# Substitutions in a minibinder against a hemerythrin-like protein

The target was a hemerythrin-like, metal-binding protein from *Anaeromyxobacter*, or possibly one domain of it. Its binding site was a largely helical surface, with nonpolar residues bordered by charged side chains and loops.

Target sequence: MGMEWTARLAVGIDDIDAQHQELFRRVNGLVTAMGERRGREELAEVVAFLRAYVDVHFAAEARLMARSRYPGRAFHAAEHAHFRAQVEELAARIAAEGPESHHAVKLAGILCEWLRQHVLLTDRQLADHVRAEDLLDDGWRGGGEG

Starting 67-residue binder: QFEFDFDEFEDLSPEEILEKLEEVLEELKEAEEEADDPEEEVEYWLIEQVVPLAYQLVFDFEAEEEQ

Predicted starting complex, target first:
Amino acid sequence: MGMEWTARLAVGIDDIDAQHQELFRRVNGLVTAMGERRGREELAEVVAFLRAYVDVHFAAEARLMARSRYPGRAFHAAEHAHFRAQVEELAARIAAEGPESHHAVKLAGILCEWLRQHVLLTDRQLADHVRAEDLLDDGWRGGGEG
Amino acid sequence: QFEFDFDEFEDLSPEEILEKLEEVLEELKEAEEEADDPEEEVEYWLIEQVVPLAYQLVFDFEAEEEQ
Repeated sequence: MGMEWTARLAVGIDDIDAQHQELFRRVNGLVTAMGERRGREELAEVVAFLRAYVDVHFAAEARLMARSRYPGRAFHAAEHAHFRAQVEELAARIAAEGPESHHAVKLAGILCEWLRQHVLLTDRQLADHVRAEDLLDDGWRGGGEG
Repeated sequence: QFEFDFDEFEDLSPEEILEKLEEVLEELKEAEEEADDPEEEVEYWLIEQVVPLAYQLVFDFEAEEEQ
């Protein structure tokens, strides 16, 4: 049992979609580790992955927002900051207490909120903006030739 | 309209968490039957992926601890 990637989650930007798929792979690795009785160790490693993931993913999206002059940049960045704070707080609690089942529940909640709010809504809004900019550019370039 | 907040689980025992997650899955099934919007369908499908994951994590953590 695990989280399956589906094309319905894709926002249509290759780098962003690949990063979302990597998140799913790491979460599924946790499920596998649980079956091998390494769940406590893997939970800590997945949280460490999330800390690194936010650096890569947020930088990629910041560049895209700047390139496309995305008007929702402040709201998008606020969601990034919220997710980062949640991940850092969870990491600190695990470091202080050792990994426990309530940390796993918190991780699931962080992932659920991230996927629902950011991946499905906020990243899709960004992708829609980028595609709209590309369509306007194509029309302008086509018109310029004629 | 489906509402769900994992933060409510922080003070619960593992057994209470497992029971609550089963209730969430039942509520989610009802919400999916009412969904008319493709975006709602994807959102509910996503929660359906996360809730069983949370259930499995809690169940397996407790199994490790009993050893």

Nothing here was measured; all structures and outcomes were predicted. Each trial was made from, and compared with, the best design so far, called the baseline. Substitutions always refer to the binder.

## Trial 1: L57M

Leu57, in the binder's second helix, lay against target Leu30, Met34 and Ala104. The L57M form was predicted to grip the target about as tightly, and was not kept. Methionine reached the same residues, suggesting that either nonpolar side chain suited the patch.

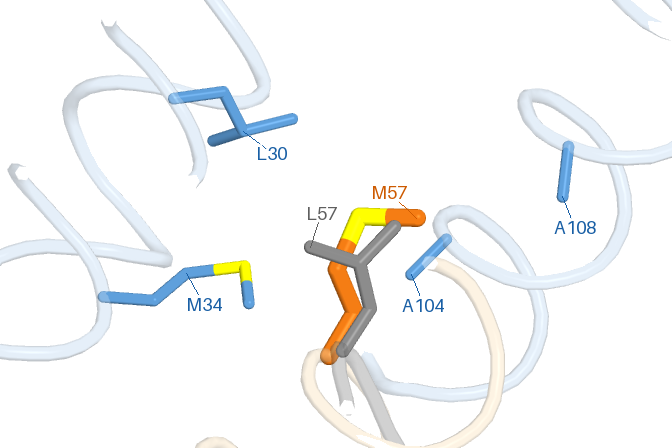
L57M near target Leu30, Met34 and Ala104, with the old side chain gray, the new one orange and target residues blue. In every panel, a dashed line is a polar contact in that particular model; only those that persist from model to model count as bonds in the text.

## Trial 2: E43D

Glu43, in the same helix, leaned on target Arg116 and formed a salt bridge with it. Under E43D, predicted binding was essentially unaffected, and the baseline stood. The shorter aspartate lost the packing but kept the bridge, which apparently sufficed.

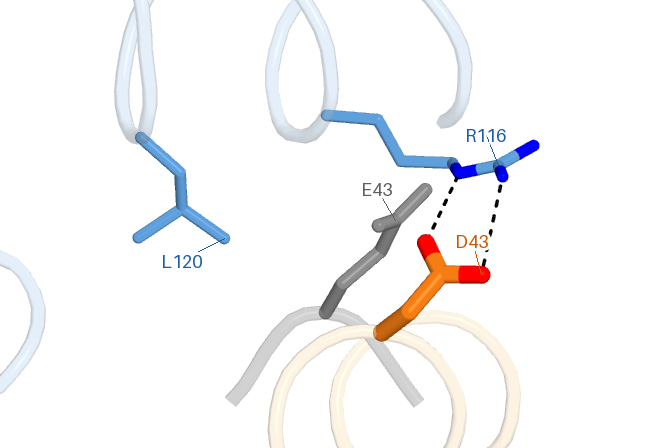
E43D beside target Arg116 and Leu120.

## Trial 3: Q49M+L57M+F61L

Along the second helix, Gln49 touched target Met3, Leu57 the Met34 patch, and Phe61 a broad surface including target Met34, Arg40 and Pro99. With Q49M+L57M+F61L, the modelled binder appeared to bind more tightly and became the baseline. Met49 added target Phe24, Met57 kept leucine's partners, and Leu61 retained only Arg40. Added nonpolar packing may have helped, but the trial isolated no substitution.

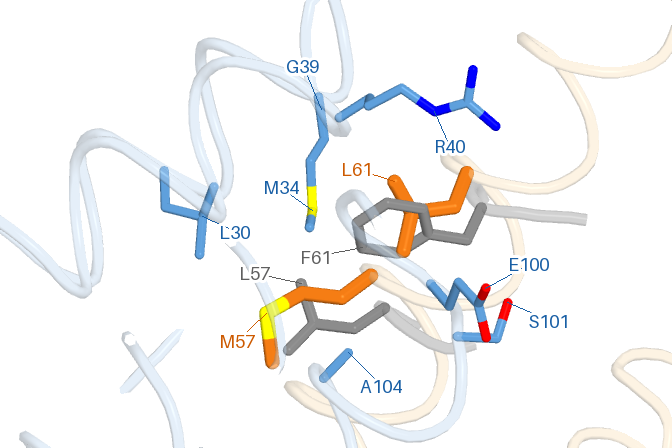
F61L and L57M near target Leu30, Met34, Arg40 and Ala104.

## Trial 4: D7N

Asp7, in the binder's N-terminal loop, formed a salt bridge with target Lys106. In the D7N variant, the predicted interaction was greatly strengthened, and the substitution was carried forward. Neutral Asn7 hydrogen-bonded to Lys106, while binder Glu10, Met49 and Leu53 gained target His102, Leu9 and Val31, respectively, and Met57 left the Met34 patch. The local exchange hardly explained the gain; a wider resettling may have contributed.

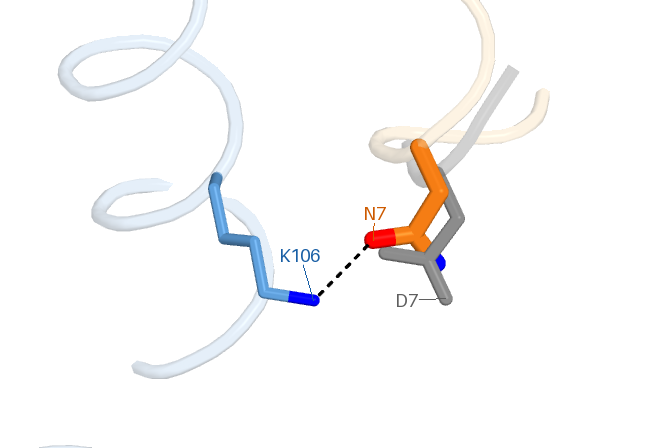
D7N beside target Lys106.

## Trial 5: D60P

Asp60, late in the second helix, touched target Gly35, Glu36 and the like-charged Glu42. The D60P form was predicted to grip less tightly and was discarded. Proline met target Met34 instead, and binder Met57 moved from target Leu43 and Val46 back to Met34 and Ala104. Losing the loop contacts perhaps outweighed any relief of repulsion.

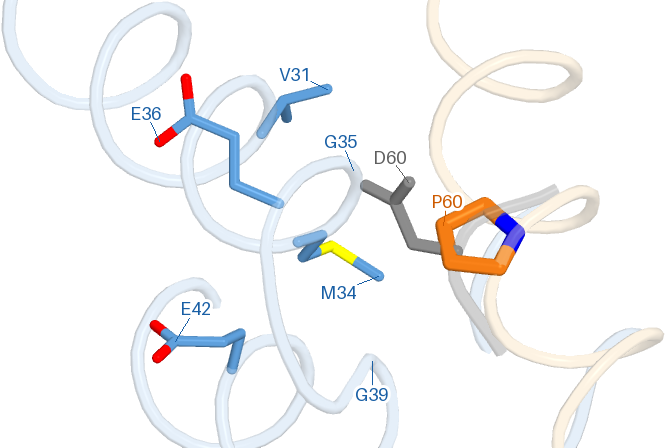
D60P near target Met34, Gly35, Glu36 and Glu42.

## Trial 6: I17Y+D60K+L61A

Ile17, in the first helix, touched target Ser101 and His102, while Asp60 and Leu61 lay along the target's Gly35–Glu42 stretch. Under I17Y+D60K+L61A, predicted binding was far worse, and the baseline remained. The variant could not be placed reliably on the target, so contacts offered no explanation.

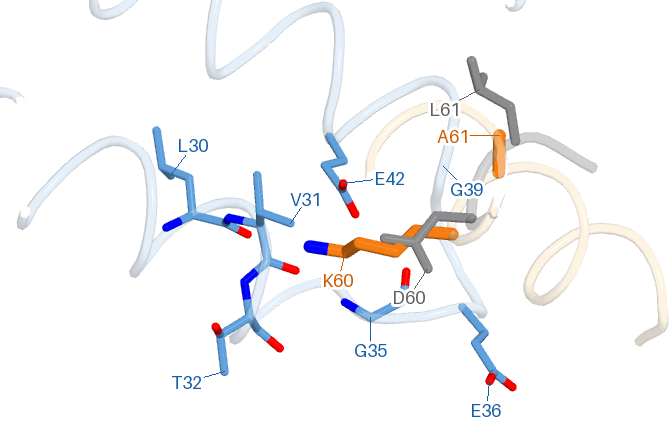
D60K and L61A, laid onto the earlier design's pose, near target Gly35, Glu36, Gly39 and Glu42.

## Trial 7: L61F

Leu61 rested on target Gly39 and Arg40. With L61F, the modelled binder appeared to bind far less tightly, so leucine stayed. The restored ring regained most of its original contacts, but binder Gln56 and Met57 lost target Val31, and Phe59 lost target Glu36. Its bulk probably compromised its neighbours' fit.

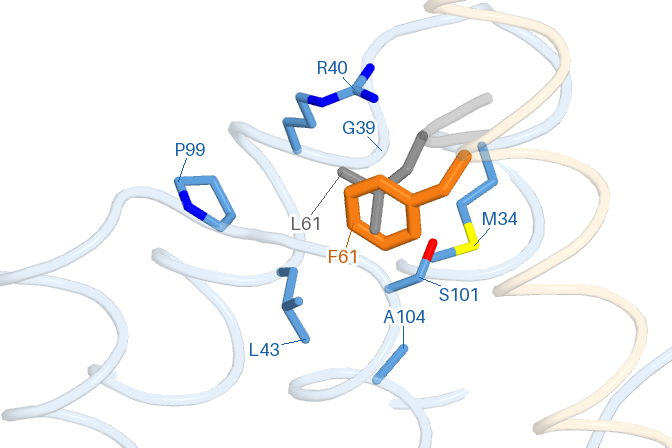
L61F among target Met34, Arg40, Leu43 and Pro99.

## Trial 8: L46I

Leu46, in the second helix, sat against target Leu115, Arg116 and Leu120. In the L46I variant, the predicted interaction was greatly weakened, and leucine was retained. Isoleucine kept those partners, although binder Pro14 and Ile17 lost target Ser101. Local contacts did not explain the drop; branching nearer the backbone may have shifted the binder.

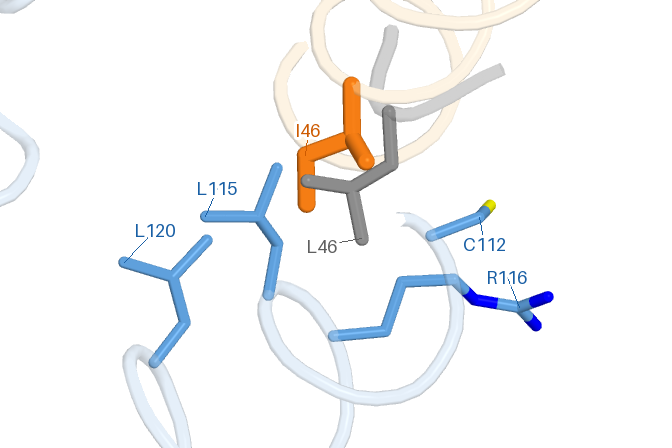
L46I against target Leu115, Arg116 and Leu120.

## Trial 9: Q56E

Gln56, in the second helix, touched target Val31. The Q56E form was predicted to grip more tightly and became the baseline. Glutamate kept Val31 and added target Met1, possibly drawn to the positive amino terminus of the modelled chain. Binder Phe9 also gained target His102.

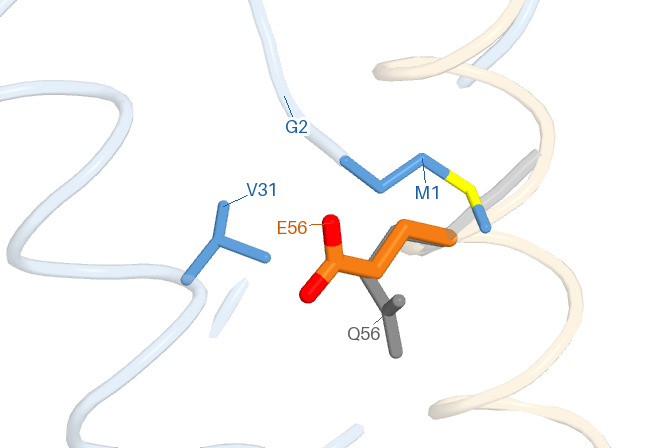
Q56E near target Met1, Gly2 and Val31.

## Trial 10: D60A

Asp60 now also hydrogen-bonded to the backbone of target Glu36. Under D60A, predicted binding was worse, and aspartate stayed. Like proline, alanine traded the loop for target Met34. Since alanine suits helices, lost loop contacts explained both results more plausibly than helix disruption.

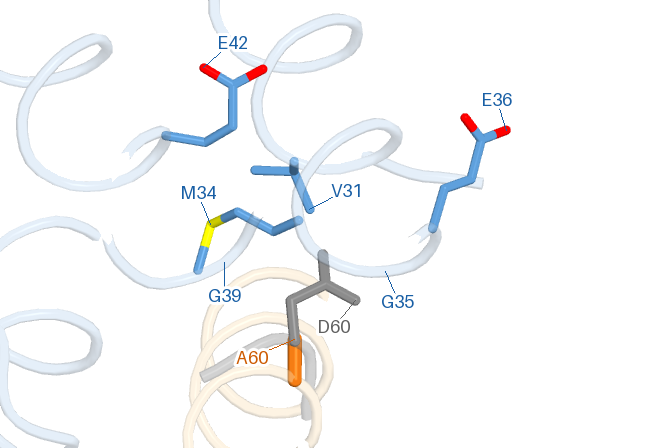
D60A near target Met34, Gly35, Glu36 and Glu42.

## Trial 11: F6W+E41K+E64Q

Phe6, in the N-terminal loop, covered target Val105, Ala108, Gly109 and Cys112. In the second helix, Glu41 paired with target Arg8, and Glu64 hydrogen-bonded to the backbone of target Gly39 and Arg40. With F6W+E41K+E64Q, the modelled binder appeared to bind far less tightly and was dropped. Trp6 kept its partners, but Lys41 lost steady contact and Gln64 bonded to target Met34 instead. The polar losses were plausible causes, though neither was isolated.

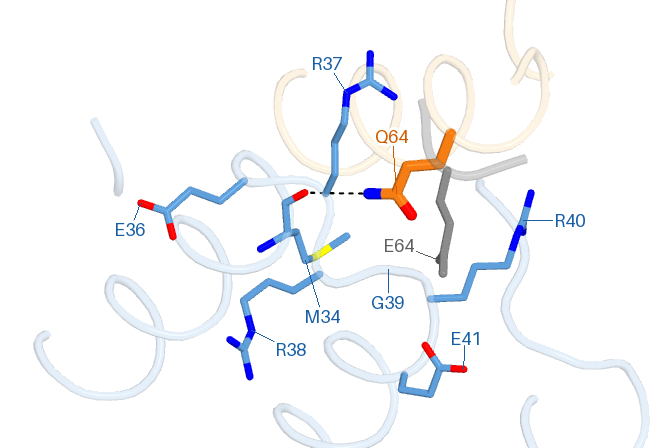
E64Q near target Met34, Arg37, Gly39 and Arg40.

## Trial 12: P38D+L46I+V50S

In the second helix, Pro38 had no lasting partner, Leu46 occupied the target's Leu115 patch, and Val50 touched target Met3, Ala108 and Cys112. In the P38D+L46I+V50S variant, the predicted interaction was much weakened, leaving the baseline unchanged. Asp38 remained unengaged, Ile46 added target Leu9 and Cys112, and Ser50 kept only Cys112. L46I, unfavorable earlier, and reduced packing at position 50 may both have contributed.

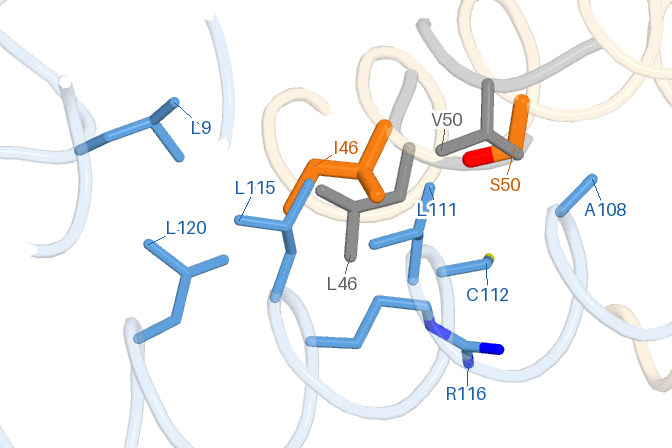
L46I and V50S near target Leu9, Ala108, Cys112 and Leu115.

## Trial 13: F9Y+E43D+E65D

Phe9, in the N-terminal loop, touched target His102 and Val105; Glu43 and Glu65 formed salt bridges with target Arg116 and Arg40, respectively. The F9Y+E43D+E65D form was predicted to grip far less tightly and was set aside. Both bridges survived, but Tyr9 lost His102 and binder Val50 lost target Ala108. Disturbed packing seemed likelier than lost charge pairing, with no single substitution established as the cause.

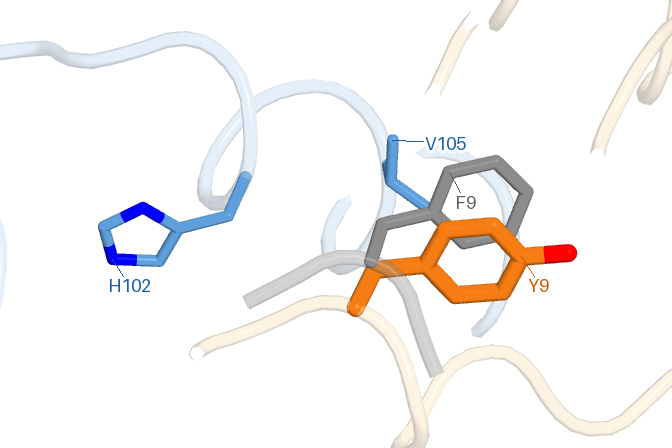
F9Y beside target His102 and Val105.

## Trial 14: F9Y+E43D+V50S

Binder Phe9, Glu43 and Val50 engaged the target around His102, Arg116 and Ala108, respectively. Under F9Y+E43D+V50S, predicted binding was far worse, and none was kept. Asp43 preserved its bridge, whereas Tyr9 lost His102 and Ser50 lost target Met3 and Ala108. Because E43D had been tolerated earlier, the new hydroxyl groups were the likelier causes.

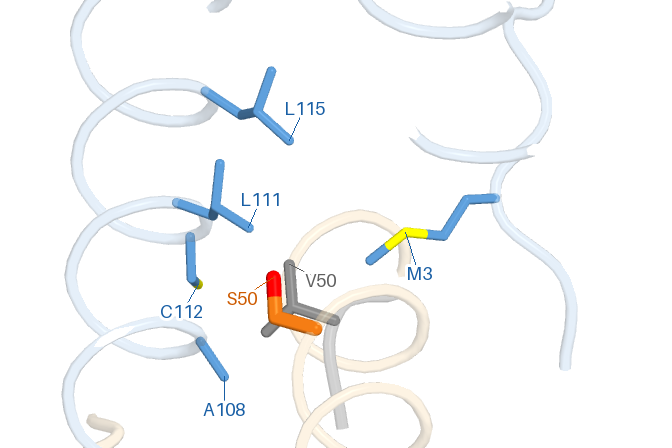
V50S near target Met3, Ala108 and Cys112.

## Trial 15: N7M+L46K+L61V

Asn7 hydrogen-bonded to target Lys106, Leu46 met the target's Leu115 patch, and Leu61 touched target Gly39 and Arg40. With N7M+L46K+L61V, the binder was predicted to bind far less tightly and was discarded. No dependable binding geometry emerged. Placing lysine against leucines and an arginine could have been costly, but this remained conjecture.

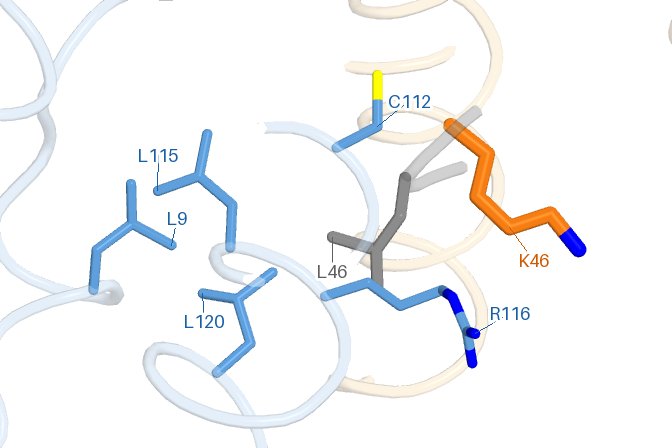
L46K near target Leu115, Arg116 and Leu120.

## Trial 16: V50S

Val50 lay against target Met3, Ala108 and Cys112. In the V50S variant, the predicted interaction was greatly weakened, so valine stayed. Serine again reached only Cys112, presumably being too small and polar for this patch. This substitution alone could have accounted for the losses in trials 12 and 14, without clearing its companions.

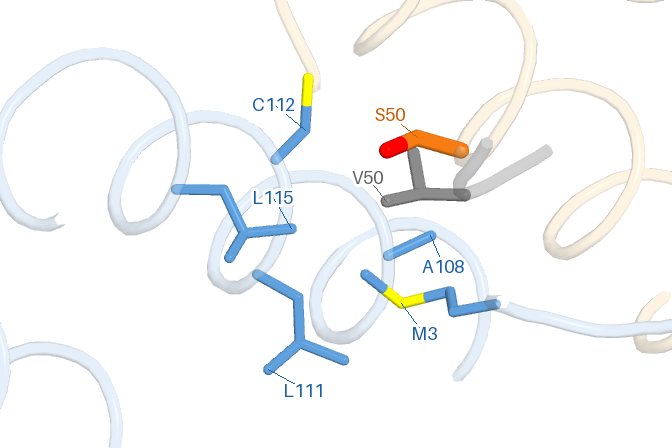
V50S among target Met3, Ala108, Leu111 and Cys112.

## Trial 17: F59Y+E64W+E65W

Near the binder's C-terminus, Phe59 touched target Glu36, Glu64 lay along target Arg37–Arg40, and Glu65 paired with Arg40. The F59Y+E64W+E65W form was predicted to grip far less tightly and was not retained. Tyr59 disengaged, Trp64 bonded to the backbone of target Arg38, and Trp65 touched Arg40 without a salt bridge. This arginine-rich stretch probably preferred acids to bulky rings, although the effects were not separated.

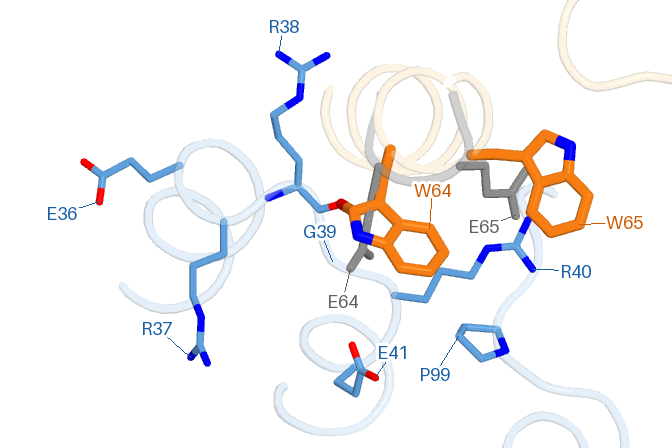
E64W and E65W near target Arg37, Arg38, Gly39 and Arg40.

## Trial 18: V42L

Val42, early in the second helix, only grazed target Arg8 and Leu120. Under V42L, predicted binding was worse, and the baseline stood. Leucine settled against Leu120, but distant binder Asp60 lost its hydrogen bond to target Glu36, suggesting that the added bulk shifted the helix.

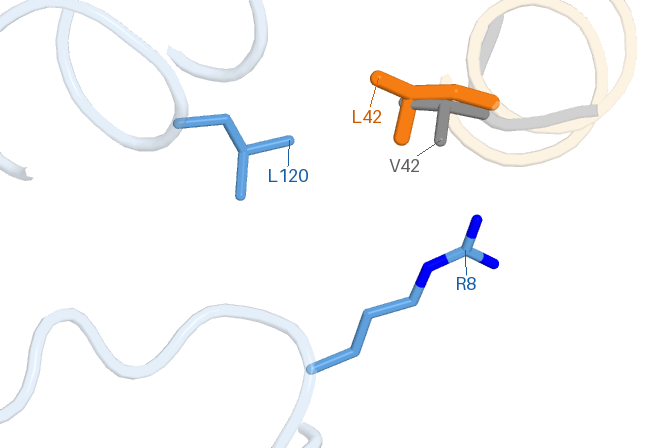
V42L near target Arg8 and Leu120.

## The resulting design

The best design arose in trial 9 and carried D7N+Q49M+Q56E+L57M+F61L. It was predicted to bind far better than the starting binder, through a confidently modelled interface.

Final sequence: QFEFDFNEFEDLSPEEILEKLEEVLEELKEAEEEADDPEEEVEYWLIEMVVPLAYEMVFDLEAEEEQ

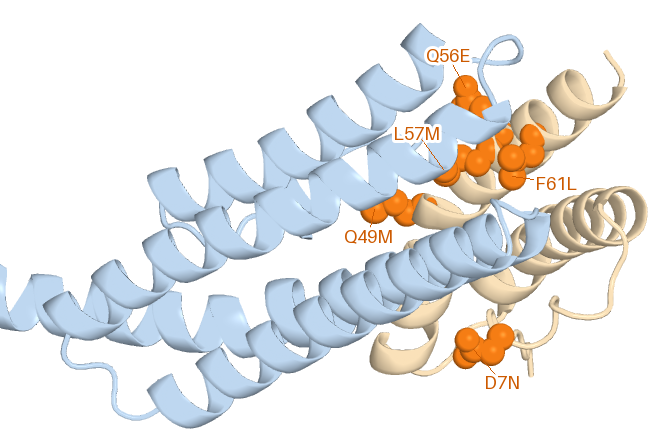
The final complex, with the target pale blue, the binder pale orange and side chains differing from the start as orange spheres.

## What the predictions favored

The predictions favored a nonpolar face on the binder's second helix, formed by Trp45, Leu46, Met49, Val50, Leu53 and Met57, with Phe6 and Phe9 covering the surface around target Val105. Single substitutions supported leucine over isoleucine at position 46, valine over serine at 50, and leucine over phenylalanine at 61.

Around this face, they favored neutral Asn7 against target Lys106, acidic Glu56 near target Met1, and Asp60 at the target's Glu36 loop despite the nearby like charge. Binder Glu10, Glu41, Glu43, Glu64 and Glu65 met target arginines, though the case for these acids rested on contacts and, for some, combined substitutions.

The changes to avoid were extra bulk at binder positions 42 and 61, branching near the backbone at 46, a small polar residue at 50, and proline or alanine at 60. Additional contacts at one position did not ensure better predicted binding when contacts elsewhere were lost.